Designing a helical minibinder against a DUF721 domain-containing protein

The target is a DUF721 domain-containing protein from Candidatus Cloacimonadota, and the sequence used may be a single domain of it.

Target sequence: MESFILAMAFSSFSRLSENLIYRLGGDKYRSFIHIYLSWSKIVGEILASQSHPVKVENGVLFVAVQNNTWMQELILIKDDIIAKYKSIYEEEIADIVFLISSPKRKCKRRK

The site comprises a largely hydrophobic helical surface between Ile5 and Tyr36, including a loop bearing Lys28 and Tyr29, and a strand from Val54 to Val56. The binder has 70 residues and two helices.

Starting binder: HNEEEEEEEEERFMRKLRKLLHLIKKIKKLIKKIFEIMEKGGGDEESFREIIRLLEEIRHLFSQIEEIAQ

Modelled complex:
């Protein structure tokens, strides 16, 4: 009984929350939300804990990354990421640009 | 200009999206906690009061979600 109730609660809430997330974005952000929610499944939990998509502009996915070490790791698998978005999620991404996470993304941090 | 307005819109959207996802994660965690309490002991007054408290917290989080989603 408890296992069934838990499964029902998670399933119902998961469906409602997904619908709510897509309503937040409307048609304008629908593709981006799909890309955002798929990120952790494509790059894995470790890389997703250190990075996240921020926007899609003219077919280019912009991804914020915590530091240069994680950025180098993501660059090495960039083409694999693009291929997986196309083959698994039917999202066409021409390129990925990685940015160091900052309120003013346009300025690179000096360390 | 439209570029500055677009950047502000994107930042607002990203804040809402991240907050929404954070609230969803909290609710899932609270639901799990409720069922752990039910499995552990469920029938006593202390467990019942804790479950009610967690349900109220979930309702509060839903209120915040409604505010975001409009």
């Amino acid at each position: 009984m408890e296992s069934f109730i838990l499964a029902m609660a998670f399933s119902s809430f998961s469906r409602l929350s997904e619908n709510l997330i897509y309503r937040l974005g409307g048609d304008k952000y629908r593709s981006f939300i799909h890309i955002y929610l798929s990120w952790s499944k494509i790059v894995g939990e470790i890389l997703a804990s250190q990075s996240h998509p921020v926007k899609v502009e003219n077919g280019v996915l912009f991804v914020a990354v915590q530091n240069n070490t994680w950025m180098q790791e993501l660059i090495l698998i960039k083409d694999d990421i693009i291929a997986k978005y196309k083959s698994i999620y039917e999202e066409e991404i021409a390129d990925i640009v990685f940015l160091i996470s900052s309120p003013k993304r346009k300025c690179k941090r000096r360390k | 200009h439209n570029e500055e307005e677009e950047e502000e819109e994107e930042e607002r959207f990203m804040r809402k999206l991240r907050k929404l996802l954070h609230l969803i994660k909290k609710i899932k965690k609270l639901i799990k906690k409720i069922f752990e309490i039910m499995e552990k002991g469920g029938g006593d007054e202390e467990s019942f009061r804790e479950i009610i408290r967690l349900l109220e917290e979930i309702r509060h989080l839903f209120s915040q979600i409604e505010e975001i989603a409009q």

All structures, and all judgments of whether binding rises, falls or holds, are computed rather than measured. Each candidate is built from and compared with the best design so far, called the reference. The first reference is the starting binder, which has no reliably predicted position on the target.

1. The first candidate carries Phe13→Tyr, Lys16→Arg and Arg18→His in the binder's first helix, where no contacts can be assigned to the original residues. The bottom line is poorer predicted binding. The candidate also lacks a dependable placement, so contacts cannot explain the decline, and the reference stays.

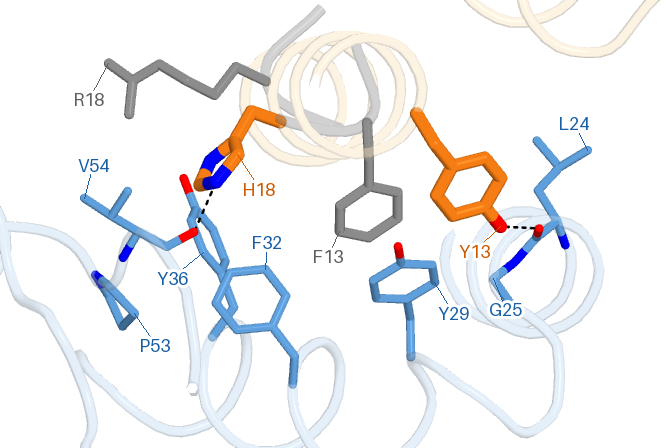
Binder Phe13→Tyr and Arg18→His are shown with target Leu24, Tyr29, Phe32 and Tyr36, with old side chains gray, new ones orange and target residues blue. Here and below, any dashes link polar atoms that lie close in one sampled model; the text follows the consensus of the predictions, so the two can differ.

2. Ile24→Leu in the first helix is paired with Phe62→Ile in the second, both at positions without known partners. Set against the reference, this candidate is about equal in predicted binding. Both positions remain hydrophobic, which may make the exchanges tolerable, but the binder's location is still uncertain and neither is kept.

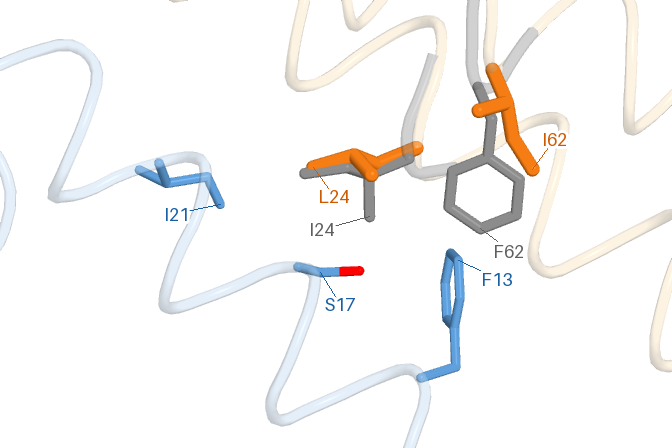
Binder Ile24→Leu and Phe62→Ile are shown with target Phe13, Ser17 and Ile21.

3. Leu20→Ile, Lys32→Asp and Phe35→His alter three first-helix residues whose contacts are undefined. Their joint effect is to lower predicted affinity, and they are discarded. No clear complex emerges. Isoleucine and aspartate favor helices less than the residues they replace, which offers one possible reason.

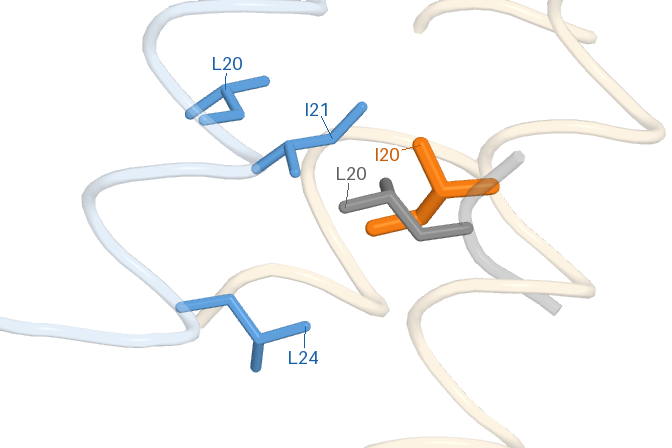
Binder Leu20→Ile is shown with target Leu20, Ile21 and Leu24.

4. Phe13→Ala removes a ring from the first helix, while Ile68→Phe adds one near the end of the second. Neither original residue has an established partner. The computed verdict is that binding worsens, so the reference stands. With the binder still unplaced, the loss cannot be traced to either position.

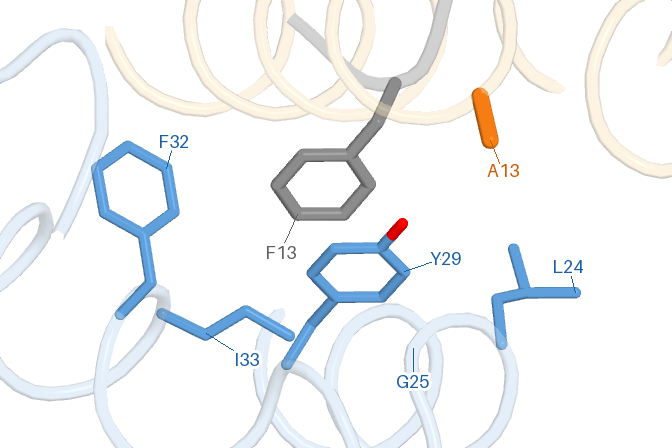
Binder Phe13→Ala is shown with target Leu24, Gly25, Tyr29, Phe32 and Ile33.

5. Next come Glu10→Asp, Phe13→His and Leu17→Tyr, on successive turns of the first helix and again without defined contacts. With these, the binder is predicted to bind worse, and they are dropped. The model remains ambiguous, although making two hydrophobic positions more polar could be a poor match for an oily site.

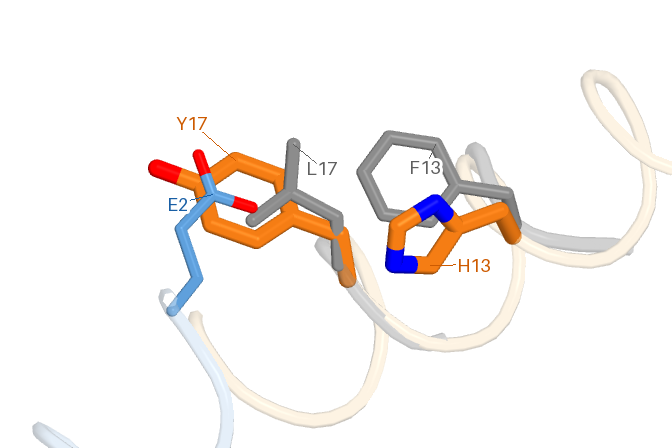
Binder Phe13→His and Leu17→Tyr are shown with target Glu2, with the old binder superimposed on the new pose.

6. Lys16→Arg, Leu20→Phe and Ile24→Arg enlarge three side chains along one face of the first helix, none with assignable contacts. The net result is weaker predicted binding, and the reference is retained. Arginine at 24 puts a charge into a hydrophobic stripe, a plausible cost, but there is no trustworthy complex to confirm it.

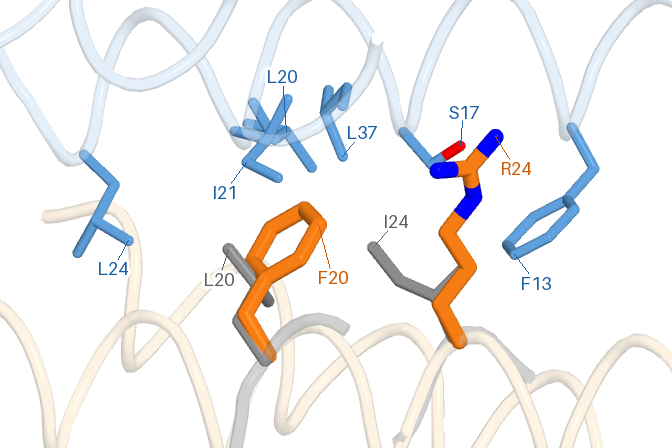
Binder Leu20→Phe and Ile24→Arg are shown with target Phe13, Ser17, Leu20, Ile21 and Leu24.

7. Phe13→Ile and Lys16→Gln now accompany Leu20→Phe on the same face, whose partners are unresolved. Compared with the reference, this candidate has inferior computed binding and is set aside. It too has no settled position. Every candidate replacing binder Phe13 has so far declined, though always with other substitutions present.

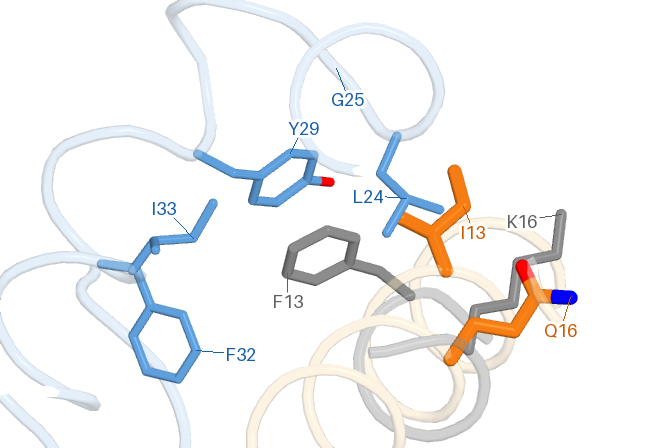
Binder Phe13→Ile and Lys16→Gln are shown with target Leu24, Gly25, Tyr29, Phe32 and Ile33.

8. Lys16→Ile, Leu17→Tyr and Lys28→Arg replace first-helix residues that have no identifiable contacts. Together they reduce predicted affinity and are not carried forward. The docking remains too uncertain to supply a structural explanation.

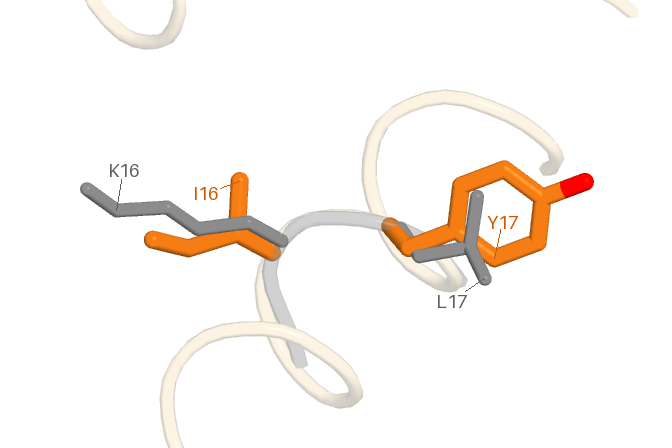
Binder Leu17→Tyr and Lys16→Ile are shown with the old binder superimposed on the new pose and no target residue near enough to draw.

9. Glu7→Gln, Lys16→Trp and Leu17→Val lie in the early part of the first helix, still without known partners. Binding is computed to worsen, leaving the reference in place. No reliable complex appears. A large hydrophobic side chain at 16 seems insufficient to anchor the binder, at least when its neighbor shrinks to valine.

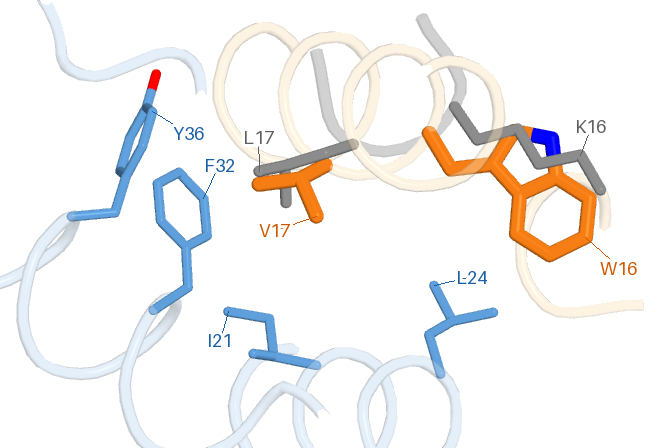
Binder Leu17→Val and Lys16→Trp are shown with target Ile21, Leu24, Phe32 and Tyr36.

10. Leu17→Phe, Lys28→Arg and Lys32→Met are spread along the first helix, at positions with no contacts yet established. The binder ends up with better predicted binding, and this candidate becomes the reference. A well-defined complex now appears. Binder Phe17 rests against target Ile21, Phe32 and Tyr36, Arg28 lies on target Phe13 and hydrogen-bonds to target Ser14, and Met32 touches target Phe10. The new hydrophobic groups probably secure separate patches of the site. A plain ring may suit position 17 better than the more polar tyrosine or smaller valine, but no substitution is isolated, and Arg28 also appeared in a candidate that declined.

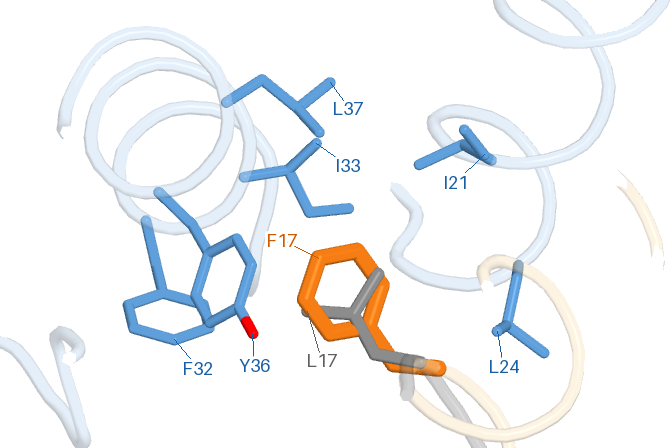
Binder Leu17→Phe is shown with target Ile21, Leu24, Phe32, Ile33 and Tyr36.

11. Met14→Tyr replaces a first-helix residue touching target Phe32, and Ala69→Leu replaces one at the end of the second helix with no consistent contact. The outcome is a large gain in predicted binding, and both enter the reference. Binder Tyr14 packs against target Tyr29, Phe32, Val54 and Lys55 and hydrogen-bonds to the backbone of Val56, while Leu69 reaches target Leu24. Binder Arg28 additionally meets target Phe10, and Phe62 meets target Leu16. A salt bridge from binder Glu9 to target Lys28 disappears, as does a hydrogen bond from binder Arg18 to target His52. Broader packing and the backbone bond apparently outweigh these losses, though the two substitutions share the credit.

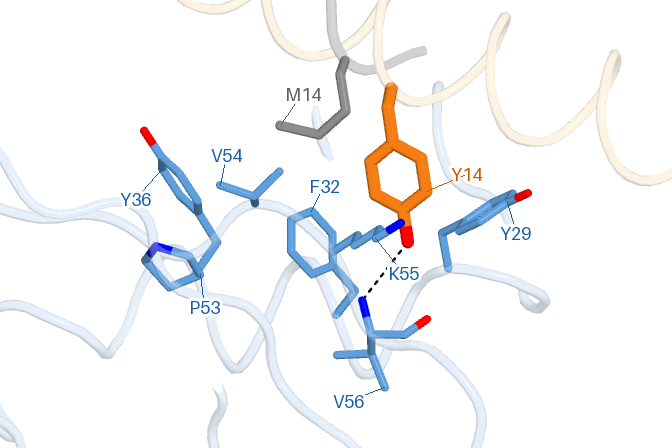
Binder Met14→Tyr is shown with target Tyr29, Phe32, Val54, Lys55 and Val56.

12. This candidate combines Phe13→Leu, Phe17→Trp and Arg28→Lys. In the reference, binder Phe13 nestles among target Leu24, Gly25, Tyr29, Phe32 and Ile33, Phe17 contacts target Ile21, Phe32 and Tyr36, and Arg28 covers target Phe10 and Phe13. Measured against that design by computation, binding is far inferior, and the candidate is rejected. The binder no longer docks in a definite way. Leucine may underfill one pocket while tryptophan crowds the next, and lysine lacks arginine's flat end group for lying against rings.

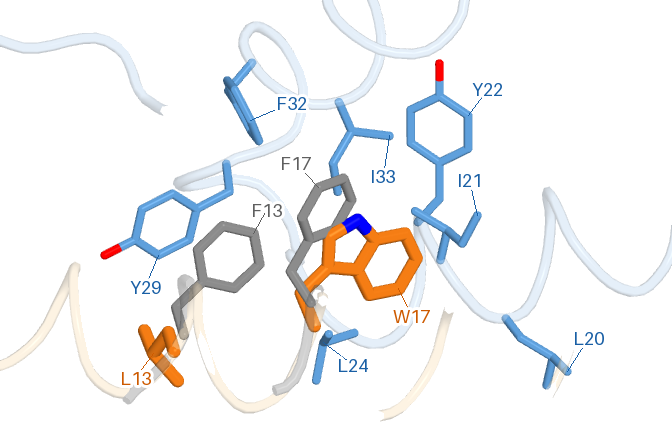
Binder Phe17→Trp and Phe13→Leu are shown with target Ile21, Leu24, Tyr29, Phe32 and Ile33, with the candidate superimposed on the earlier design's pose.

13. Phe13→Leu is now paired with Lys16→Ala. Binder Phe13 occupies the pocket just described, and Lys16 leans on target Leu24. The pair sharply lowers predicted affinity and is not kept. Again the defined complex is lost. A pocket that prefers a plain phenyl ring would fit the declines with tyrosine, alanine, histidine, isoleucine and leucine at 13. However, every candidate replacing Lys16 has also declined, and neither position has been changed alone.

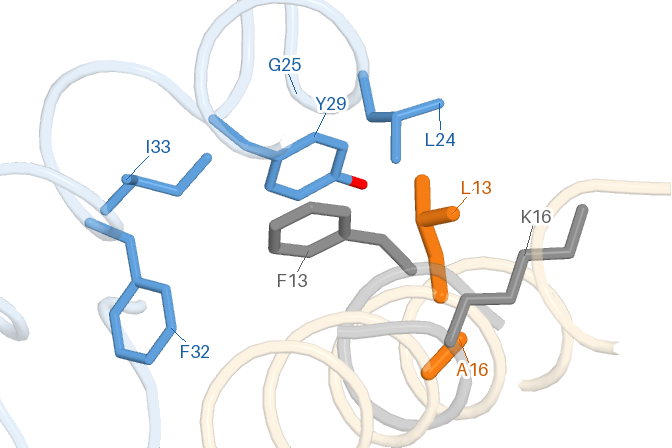
Binder Phe13→Leu and Lys16→Ala are shown with target Leu24, Gly25, Tyr29, Phe32 and Ile33.

14. His22→Arg and Arg28→Trp in the first helix join Leu61→His in the second. Only Arg28 has persistent contacts, with target Phe10 and Phe13. The computed verdict is improved binding, and all three pass into the reference. Binder Trp28 keeps those partners and extends to target Leu6 and Ala9. Binder Phe35 gains target Ile5, while Ile31 and Met32 lose touch with target Phe10. The broad indole probably covers this hydrophobic patch better than arginine. Arg22 and His61 make no lasting target contact, although indirect contributions cannot be excluded.

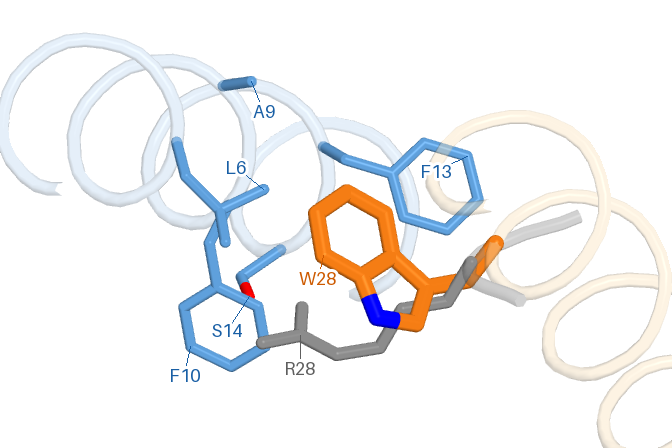
Binder Arg28→Trp is shown with target Leu6, Ala9, Phe10, Phe13 and Ser14.

15. Leu21→Gln changes a first-helix residue packed against target Ile21 and Tyr36, and Glu39→Arg changes one with no regular partner. The binder is predicted to bind much worse, so the reference holds. Binder Gln21 still touches target Tyr36 and hydrogen-bonds to it but loses Ile21, while Arg39 packs against target Glu2 and forms a salt bridge. The likely cost is a polar amide in a hydrophobic part of the interface, which the new polar bonds do not repay.

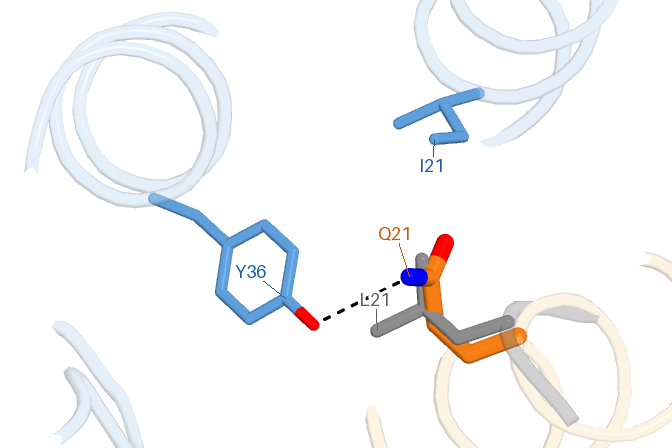
Binder Leu21→Gln is shown with target Ile21 and Tyr36.

16. Tyr14→Phe and Phe35→Trp alter opposite ends of the first helix's contact face. Binder Tyr14 currently touches target Tyr29, Phe32 and Lys55 and bonds to the Val56 backbone, while Phe35 contacts target Ile5, Leu6 and Ala9. The upshot is poorer predicted binding, and both are discarded. Phe14 loses the hydrogen bond and Tyr29, and Trp35 retains only Leu6. Binder Trp28 also parts from target Leu6 and Ala9, although Met32 regains target Phe10. The missing hydroxyl and an oversized ring at 35 may both contribute.

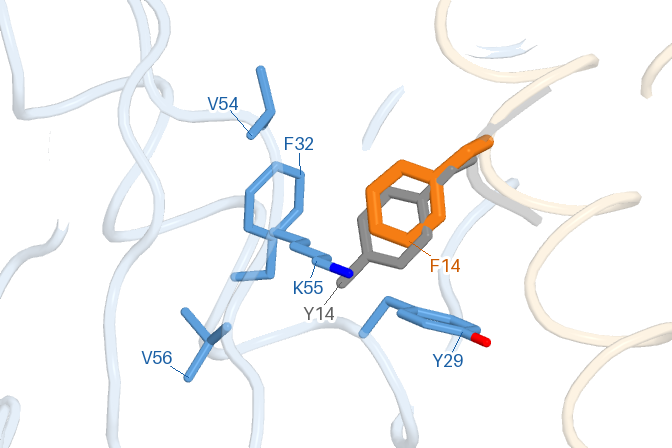
Binder Tyr14→Phe is shown with target Tyr29, Phe32, Val54, Lys55 and Val56.

The best design overall is candidate 14, carrying Met14→Tyr, Leu17→Phe, His22→Arg, Lys28→Trp, Lys32→Met, Leu61→His and Ala69→Leu. It has a confidently modelled interface and is predicted to bind far better than the starting binder.

Final binder: HNEEEEEEEEERFYRKFRKLLRLIKKIWKLIMKIFEIMEKGGGDEESFREIIRLLEEIRHHFSQIEEILQ

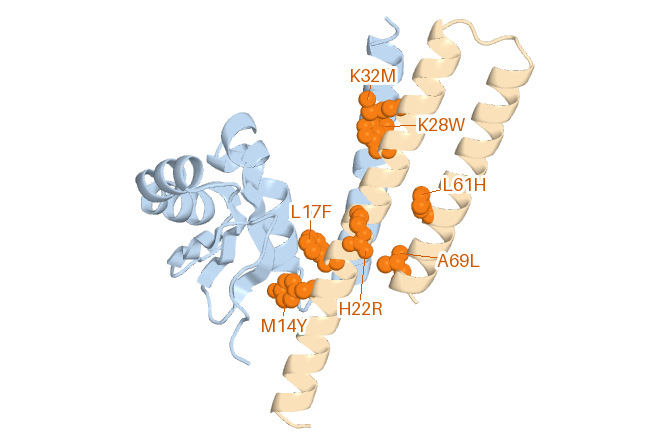
The final complex is shown with the target pale blue, the binder pale orange and side chains that differ from the start as orange spheres.

For this target, the predictions favor a continuous hydrophobic helical face with well-fitted aromatic rings at both ends. At one end, they favor phenylalanine at binder positions 13 and 17, around target Phe32, and tyrosine at 14, whose hydroxyl can reach the target's Val56 backbone. At the other, they favor tryptophan at 28 and phenylalanine at 35, over the target surface from Ile5 to Phe13.

Between these, binder Leu20, Leu21, Ile24, Ile27 and Ile31 supply aliphatic packing across target Phe13, Ser17, Leu20, Ile21, Leu24 and Tyr36, with binder Lys16 also against target Leu24. The second helix adds hydrophobic support, placing Phe62 on target Leu16, Ile65 on target Leu20, and Leu69 on target Arg23 and Leu24.

The predictions disfavor replacing binder Phe13, Lys16 or Leu20, putting polar groups at 21 or 24, enlarging the rings at 17 or 35 to tryptophan, and removing the hydroxyl at 14. Because every candidate changes several residues, these preferences are inferences. Taken together, they favor preserving close hydrophobic packing over adding salt bridges at the edge of the site.